# A helical minibinder against a phage tail assembly chaperone

The surface covered by this binder was a long, mostly helical face of a phage tail assembly chaperone from the Bacillus subtilis group, with aromatic and aliphatic side chains bordered by charged ones. The 67-residue minibinder laid its first helix along that face, with support from its second and third.

Target sequence: MAVRKIEIKKSYEEVEIGDSIYKIPFDDDSLKKYESFSKEYYAAVKKLEKVNVNNASDKQLEQLELENERLTKQAIEMFLGEGTYSHIYEQAGRSVFVVAEIVFSLLEVVEEKFQDFQNRGKKYYTK

Starting binder: MSEAEKRKREHRKRYLKLLTRLLVGQALAFEAYLKGDFEKAEEIKEKYDPDQIVKELDELLEEIAKD

The two are predicted to dock like this:
């Protein structure tokens, strides 16, 4: 009995970070979350940019530092799952800067996937 | 205030400015990408050059480690 195989493309991407492999989901609910997150993340980060660091008090610098960490953690856990930040942070030598570099790489993975989805459903530019 | 304390405070300010700018560039480009405005996303990555920001943060961290 001959059966045709129809490939089911994965609705996730896998990334290795340090000693662990994580799945970034791309199911419909996750895609909606990422779109909402992009707007919230943009708004929150723009508020940080408005802080005048040169004239900031020590308390304001502390709050800016905590907010940078909060947003970096939020990005990590948005794509890799709740509770994933602390292990990544420890492997990053407890450096928010190093985790932010990881966020940059994660965002590139997500961006490439969204570009792939859009290309599948839309007419291409000439050539 | 001692010169060492002034230097640490200046390092902290530079660090937070660079880290914030990295996050700003990431957030702006990501939102543009998700909207499908790839031309704008590319312009943002040129303006908020993440490779340059990371290089500047690495250089700063080396300065801090010498202190």
């Amino acid at each position: 009995m001959a059966v045709r195989k129809i490939e089911i493309k994965k609705s996730y991407e896998e990334v290795e970070i340090g000693d662990s492999i994580y799945k970034i989901p791309f199911d419909d609910d996750s895609l909606k979350k990422y779109e909402s997150f992009s707007k919230e993340y943009y708004a929150a980060v723009k508020k940080l940019e408005k802080v005048n660091v040169n004239n900031a008090s020590d308390k304001q610098l502390e709050q800016l530092e905590l907010e940078n960490e909060r947003l970096t953690k939020q990005a990590i856990e948005m794509f890799l799952g709740e509770g994933t930040y602390s292990h990544i942070y420890e492997q990053a030598g407890r450096s928010v800067f190093v985790v932010a570099e990881i966020v940059f790489s994660l965002l590139e993975v997500v961006e490439e996937k969204f570009q792939d989805f859009q290309n599948r459903g839309k007419k291409y530019y000439t050539k | 205030m001692s010169e060492a304390e002034k230097r640490k405070r200046e390092h902290r300010k530079r660090y937070l400015k660079l880290l914030t700018r990295l996050l700003v560039g990431q957030a702006l480009a990501f939102e543009a990408y998700l909207k499908g405005d790839f031309e704008k996303a590319e312009e943002i990555k040129e303006k908020y050059d993440p490779d340059q920001i990371v290089k500047e943060l690495d250089e700063l961290l080396e300065e801090i480690a010498k202190d």

Nothing here was measured: all structures and binding effects were computed predictions. Labels such as Y41 always mean target residues, while binder residues go by position.

## From V53 to the aromatic face

We began with K to R at position 13 and K to V at position 17. Both lysines touched V53, and the first also reached L61 and the backbone of N54. Computed binding was about level, so the starting design stayed. Both replacements kept V53, and the arginine hydrogen-bonded to its backbone instead, apparently an even exchange.

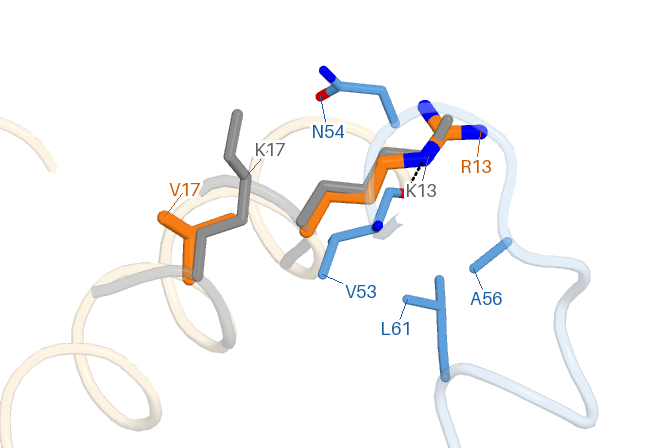
K to R at position 13 and K to V at position 17 near V53, N54 and L61, with old side chains gray, new ones orange and target residues blue. Throughout, dashed lines are the polar contacts of just the one model drawn; the discussion ignores those that don't recur across predictions.

Next came A to G at position 27, which rested on Y41 and V45, and P to Y at position 50, which touched F104. Computed binding went up, and both edits were carried forward. Glycine only grazed the target, while tyrosine spanned E101 and F104. The broader ring plausibly helped, though the edits were not tested separately.

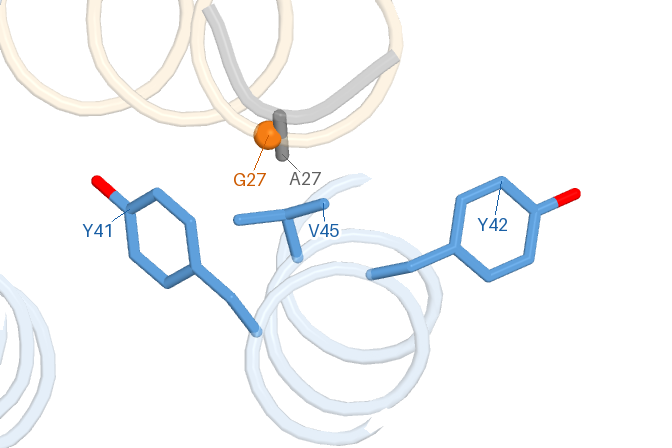
A to G at position 27, beside Y41, Y42 and V45.

T to E at position 20 was paired with F to M at position 30. Threonine had touched L48 and hydrogen-bonded to N68; phenylalanine had sat among F37, F79 and L107. Predicted binding hardly moved, and neither edit was kept. Glutamate lost the hydrogen bond, while methionine retained F37 and F79 and reached Y41, perhaps an adequate hydrophobic filler.

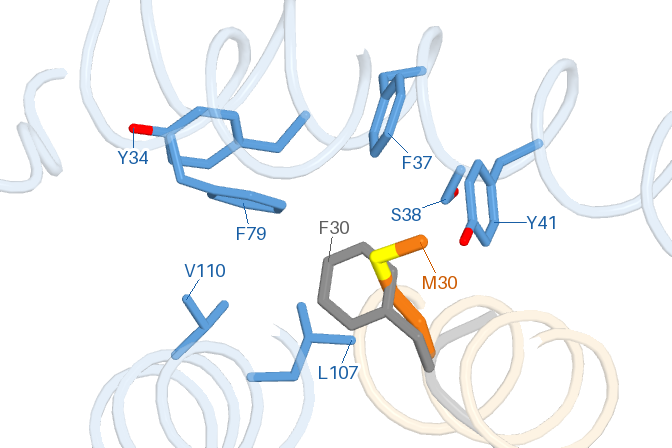
F to M at position 30, among F37, Y41, F79 and L107.

The following step made K to R at position 17, which contacted V53 and N54, and L to V at position 28, which lay on Y42, V45 and K46. Computed binding matched the best design so far, which stayed. Arginine reproduced lysine's contacts and valine kept only Y42, suggesting that leucine's longer reach mattered little.

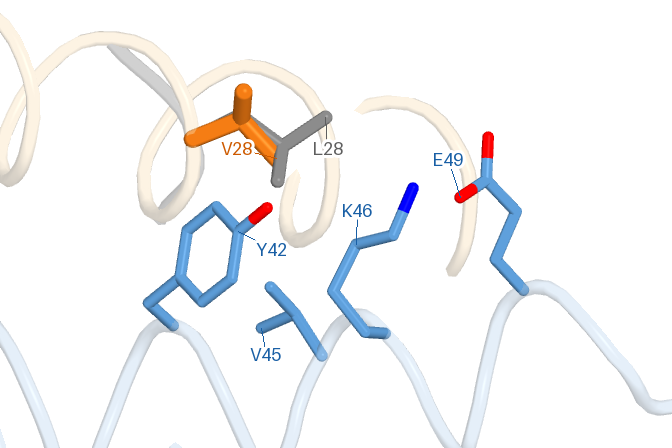
L to V at position 28, near Y42, V45 and K46.

Then came V to A at position 24, against V45 and E49, and F to L at position 38, against Q115. The pair left predicted binding much the same and was dropped. Alanine kept only E49 and leucine had no lasting contact, so the lost packing seemed dispensable.

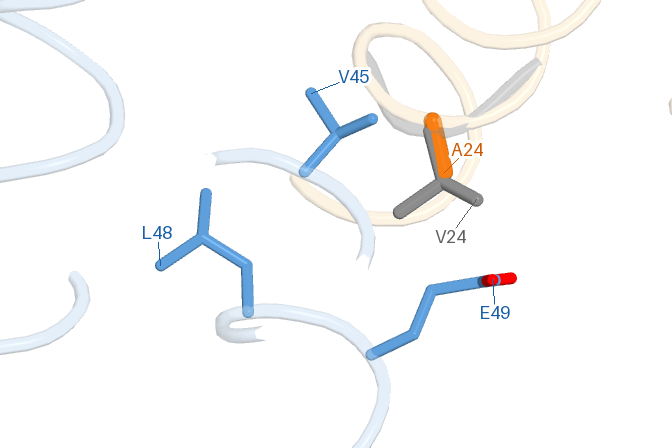
V to A at position 24, near V45, L48 and E49.

## The N68 patch and the margins

L to N at position 23 came with Y to I at position 33. Leucine had leaned on N68, and tyrosine on E111. This design was predicted to bind more tightly and became the best design so far. Asparagine hydrogen-bonded to N68 and T72, while isoleucine added F114. An amide plausibly suited that polar patch better than leucine, but either edit could have supplied the gain.

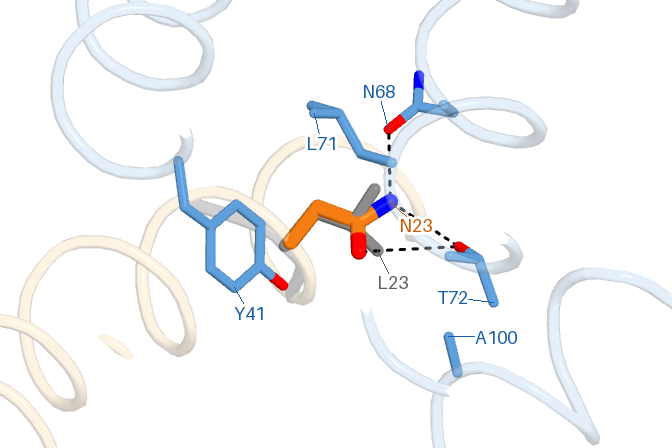
L to N at position 23, with Y41, N68 and T72.

R to Q at position 12 replaced a salt-bridge partner of E65, and Y to L at position 50 replaced the ring on E101 and F104. Computed binding went down, and we kept neither. Glutamine barely reached E65, and leucine held only F104. The lost charge, the lost ring or both could have been responsible.

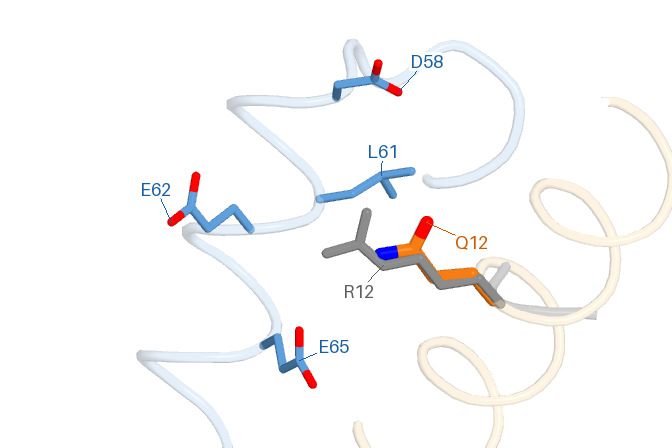
R to Q at position 12, facing L61 and E65.

K to Y at position 17, beside V53, accompanied V to T at position 24, beside V45 and E49. The prediction was essentially unchanged, as was the best design so far. The same contacts survived, probably because threonine shares valine's branched shape and V53 accepted varied neighbors.

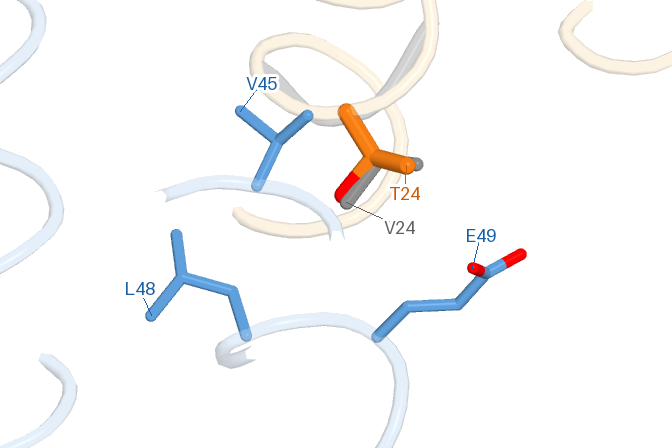
V to T at position 24, beside V45 and E49.

We then tried R to K at position 9, salt-bridged to D58, and F to V at position 38, now touching E111, F114, Q115 and Q118. Computed binding held steady, and the pair was set aside. Lysine preserved the bridge, while valine merely brushed Q118, again suggesting that this phenylalanine contributed little.

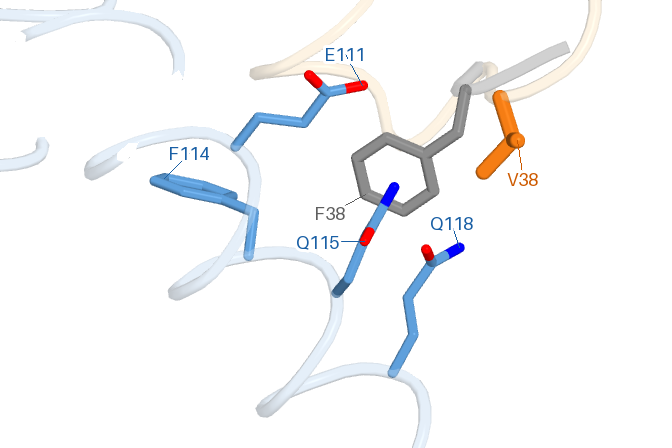
F to V at position 38, near E111, F114, Q115 and Q118.

Another step combined L to V at position 18, on F97, with Y to G at position 50, on E101 and F104. The result was predicted to bind far more weakly and was discarded. Valine still met F97, but glycine had no stable contact. Losing the ring was the likelier cause, and glycine may also have loosened the third helix.

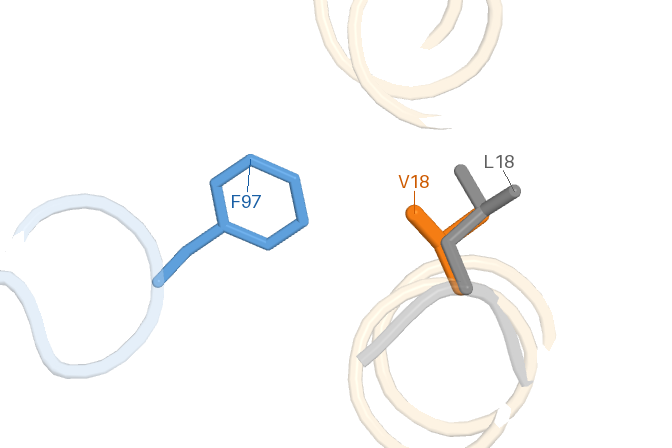
L to V at position 18, next to F97.

## Around V45 and E49

L to Q at position 28, which covered Y42 and V45, came with E to H at position 42, which had no lasting target contact. Predicted binding stayed about the same, and neither was adopted. Histidine also stayed clear of the target. Glutamine kept Y42 and hydrogen-bonded to E49, perhaps offsetting the loss of V45.

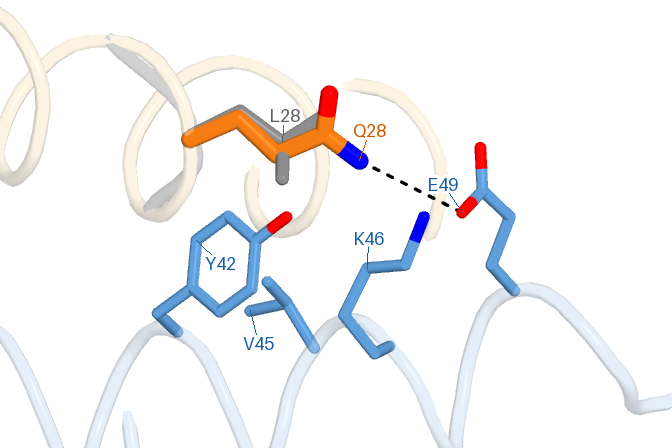
L to Q at position 28, with Y42, V45 and E49.

T to E at position 20 returned, now with V to L at position 24. Threonine had engaged L48 and N68; valine, V45 and E49. Down went computed binding, and the pair was dropped. Leucine kept valine's partners, but glutamate made only glancing contact, and the asparagine at position 23 lost T72. Since this glutamate had been tolerated earlier, leucine's extra length or the changed surroundings may have mattered.

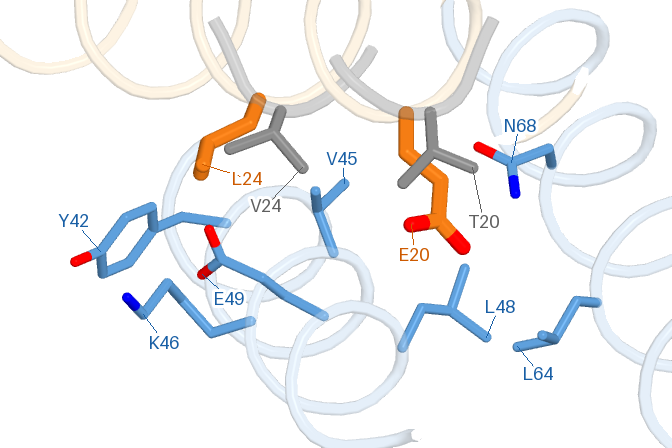
T to E at position 20 and V to L at position 24, near V45, L48, E49 and N68.

Next were V to R at position 24, on V45 and E49, and I to L at position 33, on E111 and F114. The design was predicted to bind more weakly and was not kept. Arginine gained a salt bridge to E49, but leucine lost F114. As in the previous step, position 28 lost V45, hinting that a longer side chain at position 24 disturbed its neighbor.

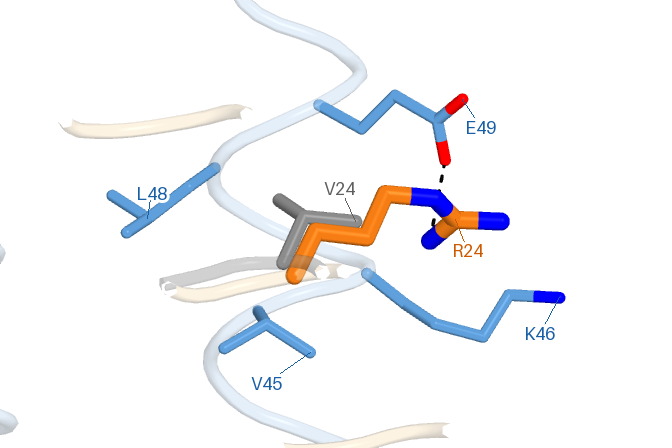
V to R at position 24, against V45 and E49.

## The F104 and L107 flank

Q to D at position 26 was paired with K to R at position 45. Glutamine had hydrogen-bonded to the A100 backbone and touched V103, F104 and L107; lysine had bridged to E111. Computed binding showed no real shift, so the best design so far stood. Aspartate lost the hydrogen bond but met Y41, while arginine kept the bridge and added F104, possibly compensating.

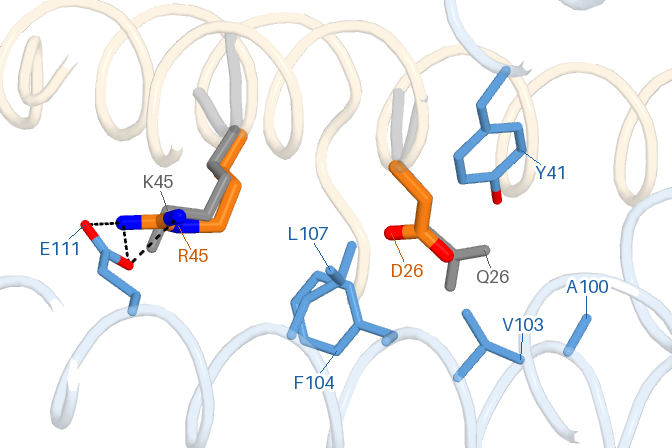
Q to D at position 26 and K to R at position 45, with A100, F104, L107 and E111.

Y to T at position 15, which lay on F97, accompanied Q to N at position 26, which sat by A100, V103, F104 and L107. Predicted binding was comparable, and both were left behind. Asparagine kept glutamine's contacts. Threonine scarcely touched F97, which other binder residues may have covered well enough.

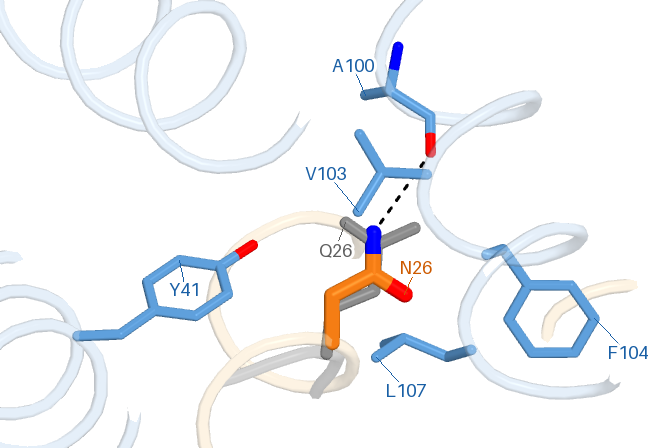
Q to N at position 26, among A100, V103, F104 and L107.

Then came Q to H at position 26, the hydrogen-bond partner of A100, and I to V at position 33, on E111 and F114. With computed binding flat, neither was retained. Valine kept both partners, and histidine packed against Y41 and A100 without the hydrogen bond, which therefore seemed optional.

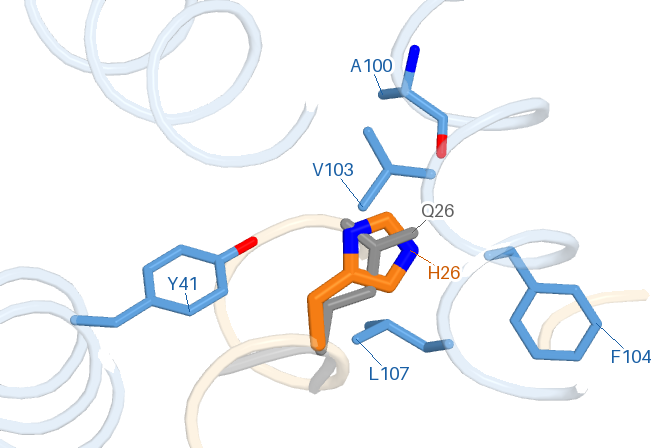
Q to H at position 26, beside Y41, A100 and F104.

## Across the first helix's footprint

We also tried K to Y at position 13 and T to Y at position 20. Lysine had contacted V53, L61 and the N54 backbone; threonine, L48 and N68. Computed binding went down sharply, and both were rejected. Position 13 kept only V53, and position 20 kept its neighbors. Both lost their hydrogen bonds, as did position 23 with T72. The bulky rings may have fitted poorly, though neither could be blamed alone.

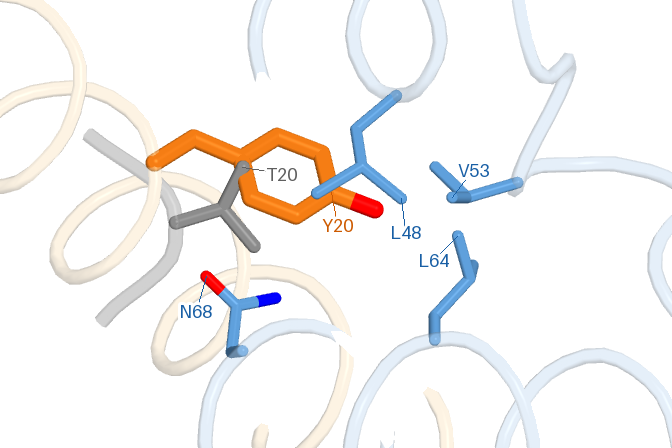
T to Y at position 20, near L48 and N68.

V to I at position 24, on V45 and E49, came with Y to H at position 50, on E101 and F104. Predicted binding was similar, and the best design so far remained. Isoleucine added L48. Histidine kept only F104, as leucine had, suggesting that a ring there mattered more than reaching E101.

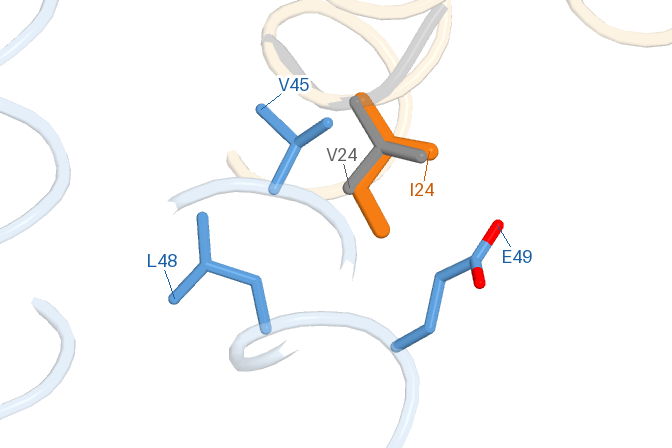
V to I at position 24, with V45, L48 and E49.

Q to N at position 26, by A100, V103, F104 and L107, was combined with I to F at position 33, on E111 and F114. Computed binding neither rose nor fell appreciably, and the pair was not kept. Asparagine exchanged A100 and V103 for Y41, while phenylalanine traded F114 for Q115. The contacts did not explain why position 33 tolerated phenylalanine when the leucine design had slipped.

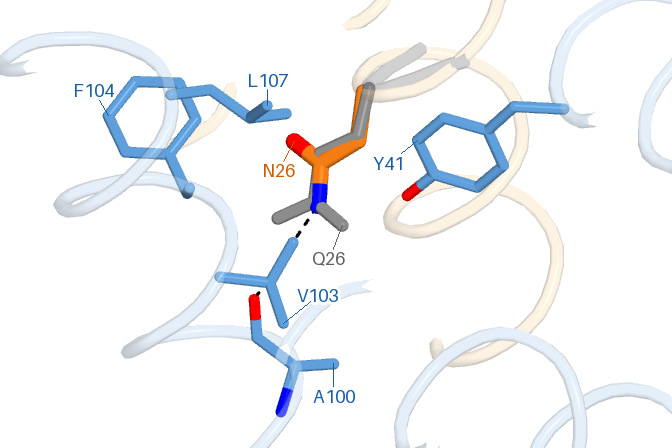
Q to N at position 26, near Y41, F104 and L107.

## What this surface favored

The best design overall was predicted to bind more tightly than the start. It carried A to G at position 27, P to Y at position 50, L to N at position 23 and Y to I at position 33.

Final binder: MSEAEKRKREHRKRYLKLLTRLNVGQGLAFEAILKGDFEKAEEIKEKYDYDQIVKELDELLEEIAKD

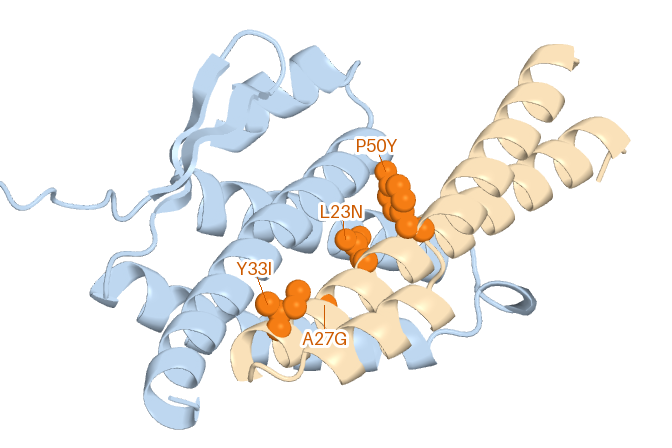
The final complex, with the target pale blue, the binder pale orange and side chains that differ from the start as orange spheres.

The predictions favored a ring at position 50 against F104, asparagine at position 23 facing N68 and T72, and a small or beta-branched residue at position 24 beside V45. Glycine at position 27 and isoleucine at position 33 belonged to the improved designs, though paired edits left individual credit uncertain.

The modelled interface also rested on a large hydrophobic residue at position 30, nonpolar cover over F97, and positive charges at positions 9, 12 and 45 opposite D58, E65 and E111. Positions 17, 26, 28 and 38 accepted varied side chains.

With the same caution about pairs, the predictions argued against leucine or arginine at position 24, glycine or leucine at position 50, losing the charge at position 12, and tyrosines together at positions 13 and 20, where a basic side chain and threonine, respectively, were the safer choices.